Target, general odorant-binding protein 99a from Sciaridae: MKYFAAVLLLATVVCAEWTTKSLPDLLAARTACVTKHNVPDDALEKYKAWTFPEDDLTRAYVTCIFKEFGLFCDHEGFHVDRLVLQFKTAHGLDVQPKVEDCATKRAEDTTNELWVFRAFKCFTAEHLPLVRAQLTKAN

Starting design, an 87-residue minibinder: GVSKKELKQIEEIIKAFLKKNGKDEYLEDVDEIFEKYLKKNDKGSIGKEDFIELAKEVEKLFENADVSSFFGFFLMFFLIEQLDALD

In silico complex, binder last:
């Protein structure tokens, strides 16, 4: 009887490699995703101002970032366990209900990029208005 | 590089997040972190490497303050978008 030991070894390596992402990982992911999608300077200026328009380019960029983080894949969707690890506090703010609510596929998510972008807005909903208010000097 | 004006805006955003999360006791620590980097740059901006070090100190402050890593993830997205200003 022959078993494909190389397949088992590769599967084991994949499962063992993900760790929470830090700023160097984010810099690498951003560079890769800007290059991959040929993100133009006028779009980057919007993202710098925390403005993420409802367009195909922006959805592709955000989806690329989540894929580069290992938080989403086209085959299985969101890795909720990884999202929870990435978002949790040391002292136990339970983020799992919020993460599950935002990450769960909904009827309007007819493509993966629509899904990821909606979830991204859901994850950041409490923070985005605050950032935009400070950047516009509304205070 | 990131200008002193931009650094003050970032500082105000971080302090607003701490206030929203009931972590007002850490506002002075934010001031101390940012003052360090504002002093480093007599010409009105800081470079990429110094900005990355500032971001690491803020990330550590948020861990110490037990502010949600959800908030820290949001901060990281905000910070990576700022780094285009360094190119």
């Amino acid at each position: 009887m022959k078993y494909f030991a190389a397949v088992l070894l590769l599967a084991t390596v994949v499962c063992a490699e993900w760790t929470t992402k830090s700023l160097p990982d984010l810099l690498a992911a951003r560079t890769a995703c800007v290059t991959k999608h040929n993100v133009p300077d006028d779009a980057l200026e919007k993202y710098k101002a925390w403005t993420f328009p409802e367009d195909d380019l922006t959805r592709a960029y955000v989806t690329c970032i989540f894929k580069e983080f290992g938080l989403f894949c086209d085959h299985e969707g969101f890795h909720v366990d990884r999202l929870v690890l990435q978002f949790k506090t040391a002292h136990g703010l339970d983020v799992q209900p919020k993460v599950e609510d935002c990450a769960t596929k909904r009827a309007e998510d007819t493509t993966n990029e629509l899904w990821v972008f909606r979830a991204f807005k859901c994850f950041t909903a409490e923070h985005l208005p605050l950032v935009r208010a400070q950047l516009t000097k509304a205070n | 590089g990131v200008s002193k004006k931009e650094l003050k805006q970032i500082e105000e955003i971080i302090k607003a997040f701490l206030k929203k999360n009931g972590k007002d006791e850490y506002l002075e620590d934010v001031d101390e972190i940012f003052e360090k980097y504002l002093k480093k740059n007599d010409k009105g901006s800081i470079g990429k490497e110094d900005f990355i070090e500032l971001a690491k100190e803020v990330e550590k402050l948020f861990e110490n303050a037990d502010v949600s890593s959800f908030f820290g993830f949001f901060l990281m997205f905000f910070l990576i978008e700022q780094l285009d200003a360094l190119d």

The site was a largely helical region of the target, rich in hydrophobic residues such as L26, W50, I65, F87 and F120, with R30, K48 and Y61 offering polar partners. The binder laid helix 4 against it, presenting F70, F73, F74, F77 and F78, while helix 1 met the target from H127 to L135 and helix 3 touched target L23.

All structures here were computed, and each outcome reflects a prediction about the interface, not a measured affinity. Every round mutated the best design so far, called the incumbent, and was judged against it.

## Round 1: The helix 4 phenylalanines

With F70→Y, F73→Y, F74→L and F78→Q, the modelled interface deteriorated sharply. The original rings had packed against target residues including W50, F87 and F123, but the mutant had no reliable docked structure. Adding polar groups to this oily face may have been costly, though no single mutation could be blamed.

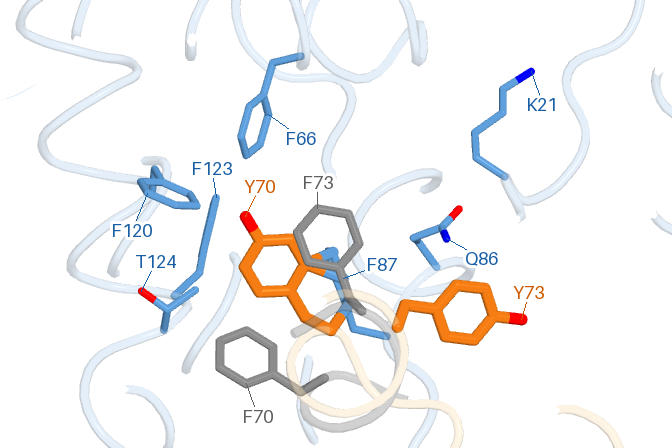
F70→Y and F73→Y near target Q86, F87 and F123, with old side chains gray, new ones orange and target residues blue. Each close-up shows one of several predicted models, with close polar atoms joined by dashes; the text counts only contacts that most of the models share.

## Round 2: Position 77

F77→W, in helix 4, improved the modelled interface and gave a new incumbent. Phenylalanine had packed against target W50, I65 and F120. Tryptophan kept these partners and also reached L26, V62 and F66, suggesting that its larger ring system filled spare room in a hydrophobic pocket.

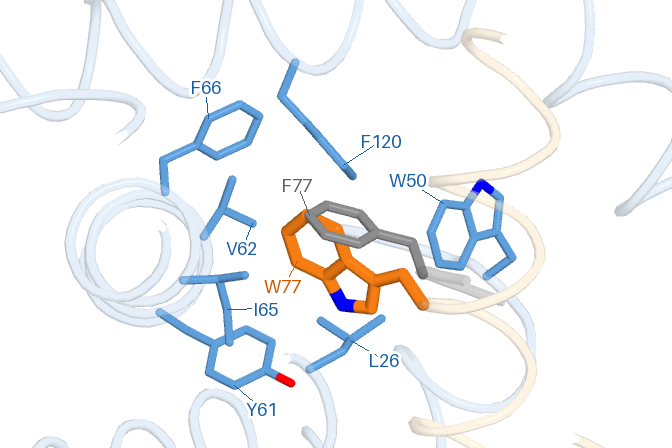
F77→W among target L26, W50, V62, I65, F66 and F120.

## Round 3: Position 55

The modelled interface deteriorated when helix 3 received A55→F. Like alanine, the ring touched only target L23, and binder F74 lost contact with target F66. The extra bulk found no new partner and may have disturbed the seating of helix 4.

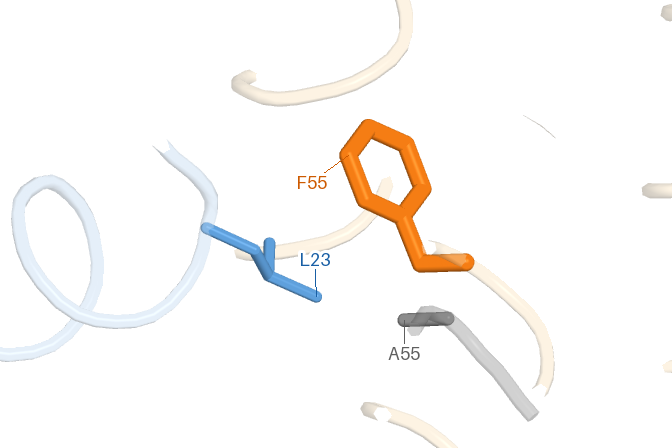
A55→F beside target L23.

## Round 4: Positions 20 and 78

K20→L and F78→L together caused the modelled interface to deteriorate. In helix 1, leucine packed against target L130, which lysine had only grazed. In helix 4, L78 kept target W50 and V131 but lost L135, a shortfall that may have outweighed the gain.

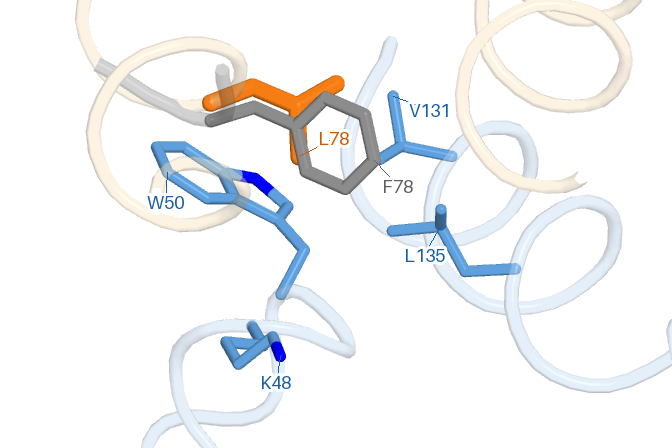
F78→L with target W50, V131 and L135.

## Round 5: Positions 68 and 77

A steep deterioration of the modelled interface followed S68→Y and W77→H. The loop serine had scarcely met target T89, whereas W77 had been surrounded by hydrophobic residues. No dependable binding geometry emerged. The smaller, more polar histidine was the likelier cause, although it was not tested alone.

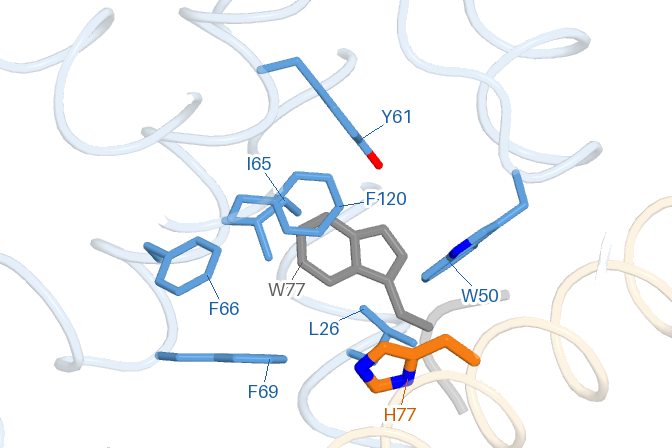
W77→H among target L26, W50, I65 and F120.

## Round 6: Positions 17 and 78

With F17→L and F78→M, the modelled interface deteriorated. L17 in helix 1 kept target H127 and added L130 and V131, but M78 held only W50, giving up V131 and L135. A flexible chain was perhaps a poor substitute for the broad ring at 78.

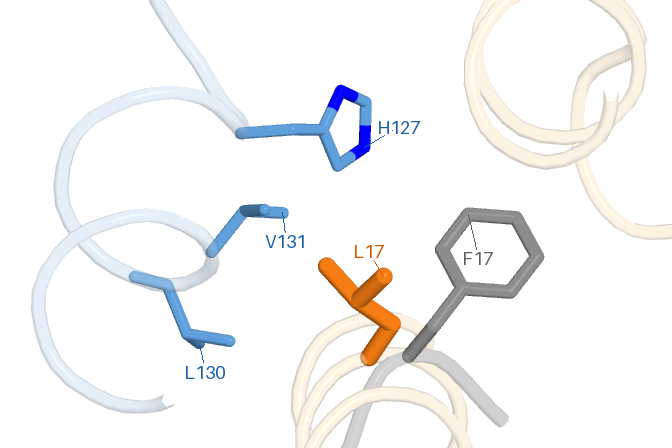
F17→L with target H127, L130 and V131.

## Round 7: Positions 9, 12 and 77

Q9→F, E12→Y and W77→M made the modelled interface deteriorate severely. In helix 1, Q9 had packed against target A138 and E12 had brushed Q134. The mutant could not be placed with confidence, so its contacts offered no explanation. Methionine was hydrophobic, but plausibly too slender to replace tryptophan.

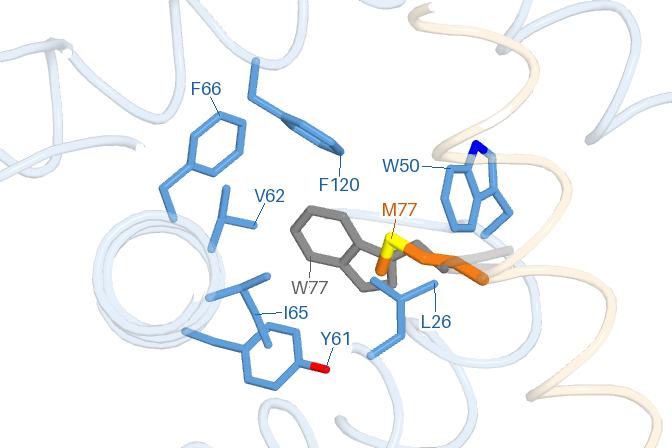
W77→M among target W50, V62, I65 and F120.

## Round 8: Positions 12, 20 and 83

The modelled interface improved with E12→R, K20→Y and L83→I, and all were carried forward. Each replaced a residue that had made only glancing contact. R12 packed against target Q134 and hydrogen-bonded to the backbone of N139, Y20 lay against target L130, and the backbone of loop residue I83 bonded to target R30. Better use of the site's edges probably helped, but the credit could not be divided.

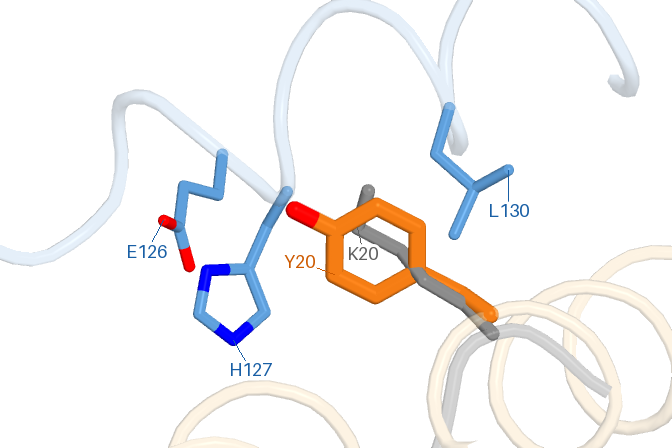
K20→Y beside target E126, H127 and L130.

## Round 9: Positions 70, 74 and 81

Combining F70→L, F74→V and E81→F in helix 4 led the modelled interface to deteriorate. L70 lost target F123, while V74 gained W50 but lost F87, F120 and F123. F81 packed against target Y47, K48, F52 and Y61, yet could not reproduce glutamate's salt bridge to R30 or hydrogen bond to Y61. Any of these losses could have mattered.

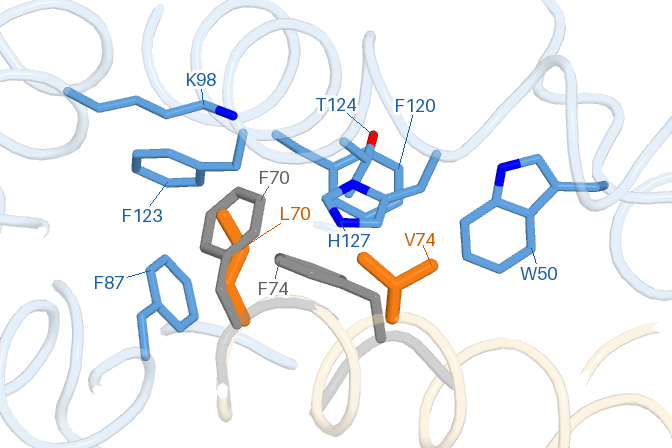
F70→L and F74→V with target W50, F87, F120 and F123.

## Round 10: Positions 6, 66, 70 and 78

After E6→Y, D66→E, F70→L and F78→L, the modelled interface deteriorated. Helix 1 lost its salt bridge to target K48. Binder E66 still touched target H91 but lacked aspartate's hydrogen bonds to A90 and H91, suggesting that length mattered in this loop even when charge was conserved. L70 lost target K98, F123 and H127, and L78 lost V131.

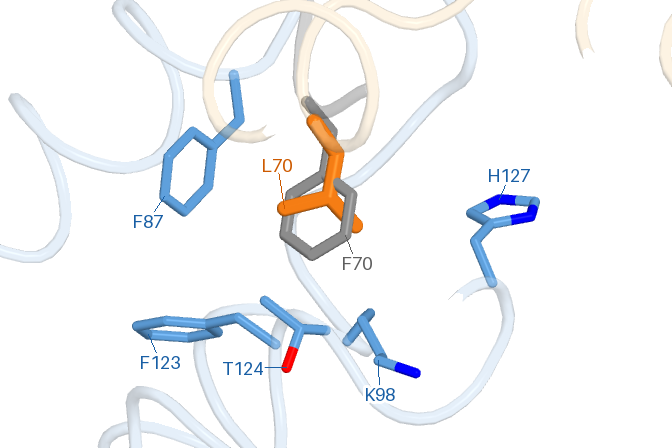
F70→L with target F87, K98, F123 and H127.

## Round 11: Positions 20, 56, 81 and 85

Y20→S, K56→I, E81→I and A85→L brought a large deterioration in the modelled interface. I56 packed against target L23, and L85 against target D41, L44, E45 and K48. However, S20 hardly reached target L130, and I81 gave up the bonds to target R30 and Y61. Binder K48 also came close to target R30, so like charges may have repelled just where a neutralizing glutamate had been removed.

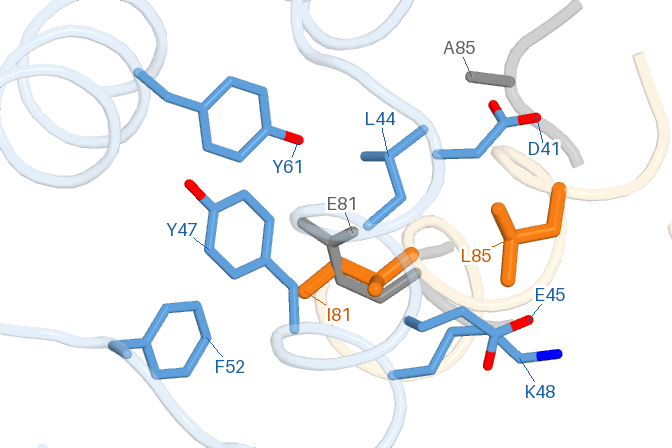
E81→I and A85→L near target L44, Y47, K48 and Y61.

## Round 12: Positions 56 and 73

The modelled interface deteriorated under K56→F and F73→H. F56 in helix 3 packed against target L23, which lysine had only skimmed. H73 kept target F69 and F87 and hydrogen-bonded to Q86, but lost L26, while binder D66 loosened its hold on target H91. The new bond may not have repaid the cost of placing a polar ring among hydrophobic neighbors.

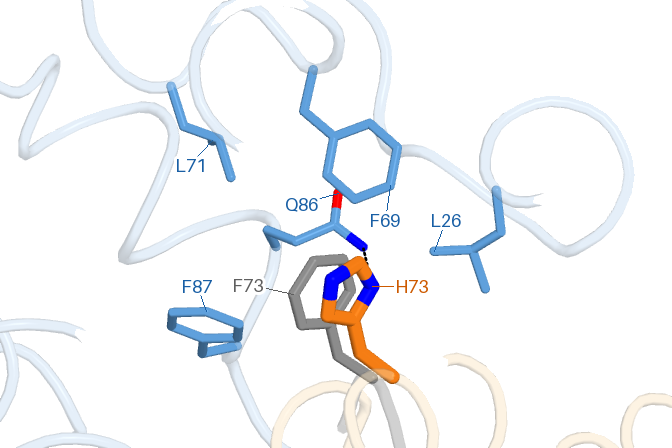
F73→H with target L26, F69, Q86 and F87.

## Round 13: Position 77

On its own, W77→T made the modelled interface deteriorate drastically. Tryptophan had packed against target W50, I65, F66, F69 and F120, but threonine reached only L26. The binder shifted, and its E6 lost the salt bridge to target K48. The large side chain therefore appeared to fix the binder's position as well as fill the pocket.

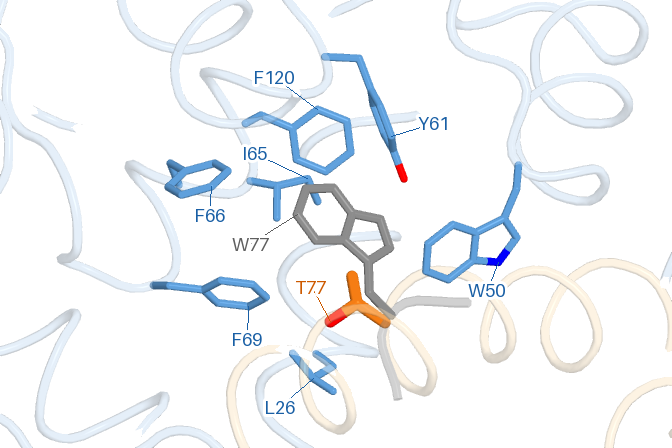
W77→T among target L26, W50, I65, F66 and F120.

## Round 14: Positions 17, 59, 73 and 74

With F17→I, E59→R, F73→I and F74→L, the modelled interface deteriorated greatly. R59 in helix 3 gained a hydrogen bond to the backbone of target K21, but I17 lost its packing on target H127, L130 and V131. I73 retained only target F87, and L74 traded its former partners for W50. Removing several rings at once probably left too little surface in contact.

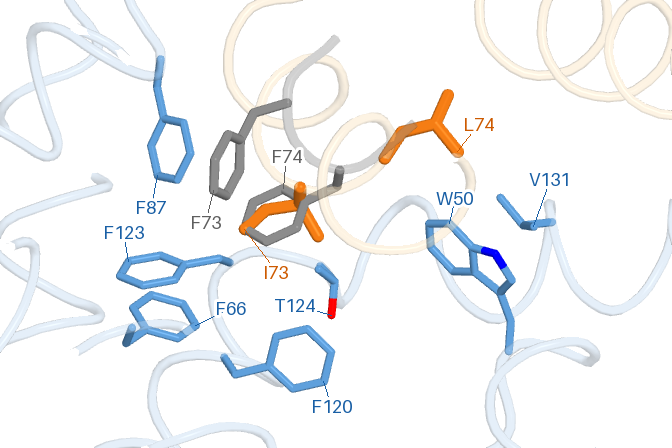
F74→L and F73→I with target W50, F87, F120 and F123.

## Round 15: Position 6

E6→F alone produced a deterioration in the modelled interface. Glutamate had paired with target K48, whereas phenylalanine merely brushed L135. As with tyrosine in round 10, a ring found no steady footing here, suggesting that this part of helix 1 was better served by a complementary charge.

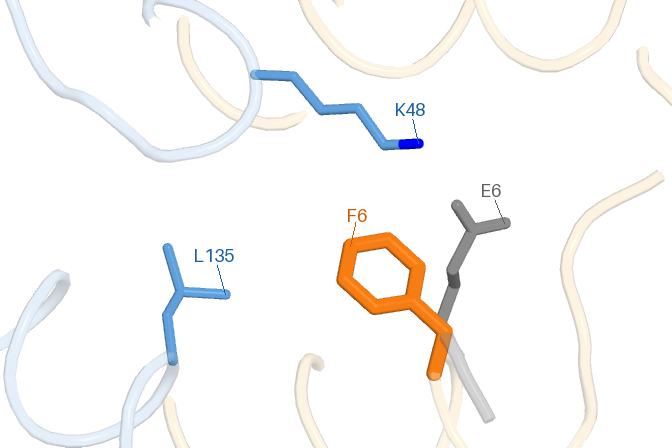
E6→F with target K48 and L135.

## Round 16: Position 78

The modelled interface deteriorated with F78→L as the sole mutation. Leucine kept both target W50 and V131, so its contacts did not explain the result, although binder F73 lost target L26 and binder F74 exchanged H127 for W50. A flat ring may simply have fitted W50 more closely, which would agree with the earlier rounds involving this position.

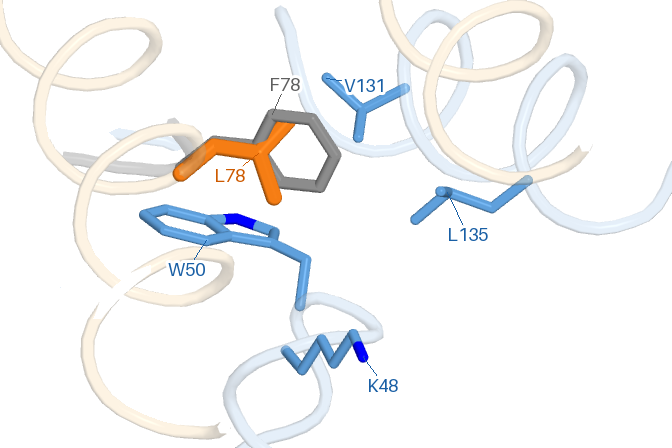
F78→L beside target W50 and V131.

## Round 17: Positions 72 and 80

G72→Q and I80→V, both in helix 4, improved the modelled interface and entered the incumbent. Neither glycine nor glutamine made lasting contact with the target. V80 kept target L26, L27 and R30 but lost L23, and binder F74 regained W50. These contacts gave no clear reason for the gain, though replacing glycine may have steadied the helix.

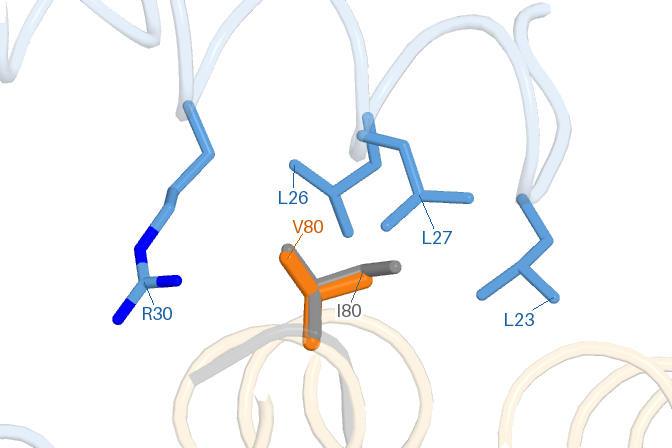
I80→V with target L23, L26, L27 and R30.

## Round 18: Positions 52, 69, 74 and 86

With I52→L, S69→G, F74→V and L86→S, the modelled interface improved, and the mutations were kept. Binder L52 still packed against target L27, and S86 lost only a marginal contact with target T35. G69 gave up serine's packing but made a backbone hydrogen bond with target F87. V74 held target W50, T124 and H127 while releasing F87, F120 and F123, and binder F73 gained target F66.

Smaller side chains may have let helix 4 settle differently, but no mutation was isolated. The same valine had appeared in round 9, so it was evidently tolerable, at least in this company.

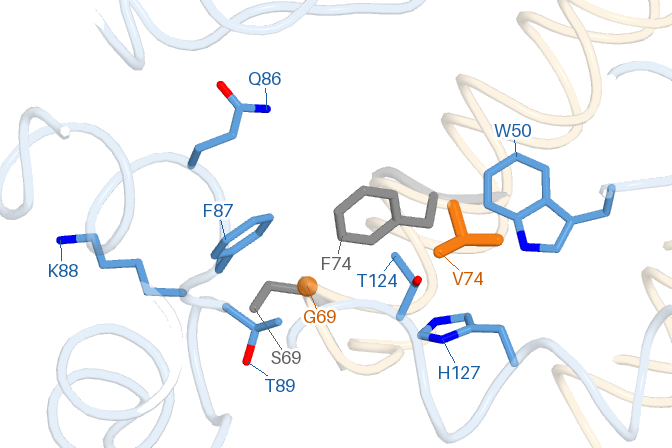
F74→V and S69→G with target W50, F87, K88, T124 and H127.

## The resulting design

The best design overall combined the mutations of rounds 2, 8, 17 and 18: GVSKKELKQIERIIKAFLKYNGKDEYLEDVDEIFEKYLKKNDKGSIGKEDFLELAKEVEKLFENADVSGFFQFVLMWFLVEQIDASD

Its modelled interface was greatly improved over the start and was predicted with confidence.

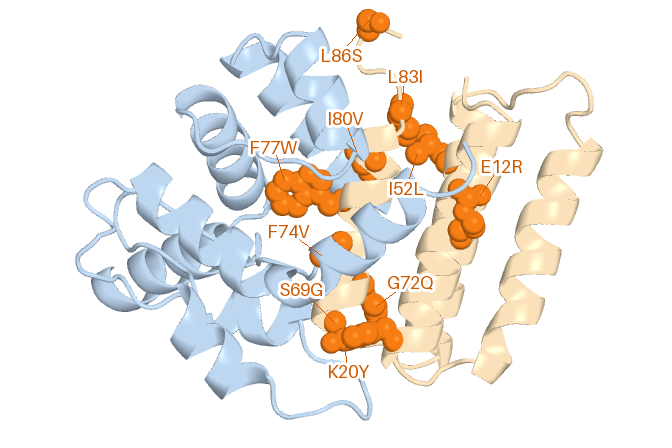
The final complex, with the target pale blue, the binder pale orange and side chains that differ from the start as orange spheres.

## What the target wants

The predictions favored a hydrophobic helix 4 anchored by tryptophan at binder position 77, in the pocket formed by target L26, W50, V62, I65, F66 and F120. They also favored phenylalanine at 78, against target W50. Phenylalanines at binder 70 and 73, beside target F87, and at 17, beside target H127, belonged to every incumbent, although they were never replaced singly. Valine sufficed at 74 and 80.

Around this core, the models preferred matched polar partners, most clearly binder E6 with target K48. Evidence from combined mutations supported keeping binder E81 for target R30 and Y61, binder D66 for the target loop around H91, and binder R12 and Y20 along the target's E126 to Q134 stretch.

The changes to avoid, on these predictions, were smaller or more polar residues at 77, loss of the ring at 78, added bulk at 55, and hydrophobic replacements for the salt-bridging glutamates.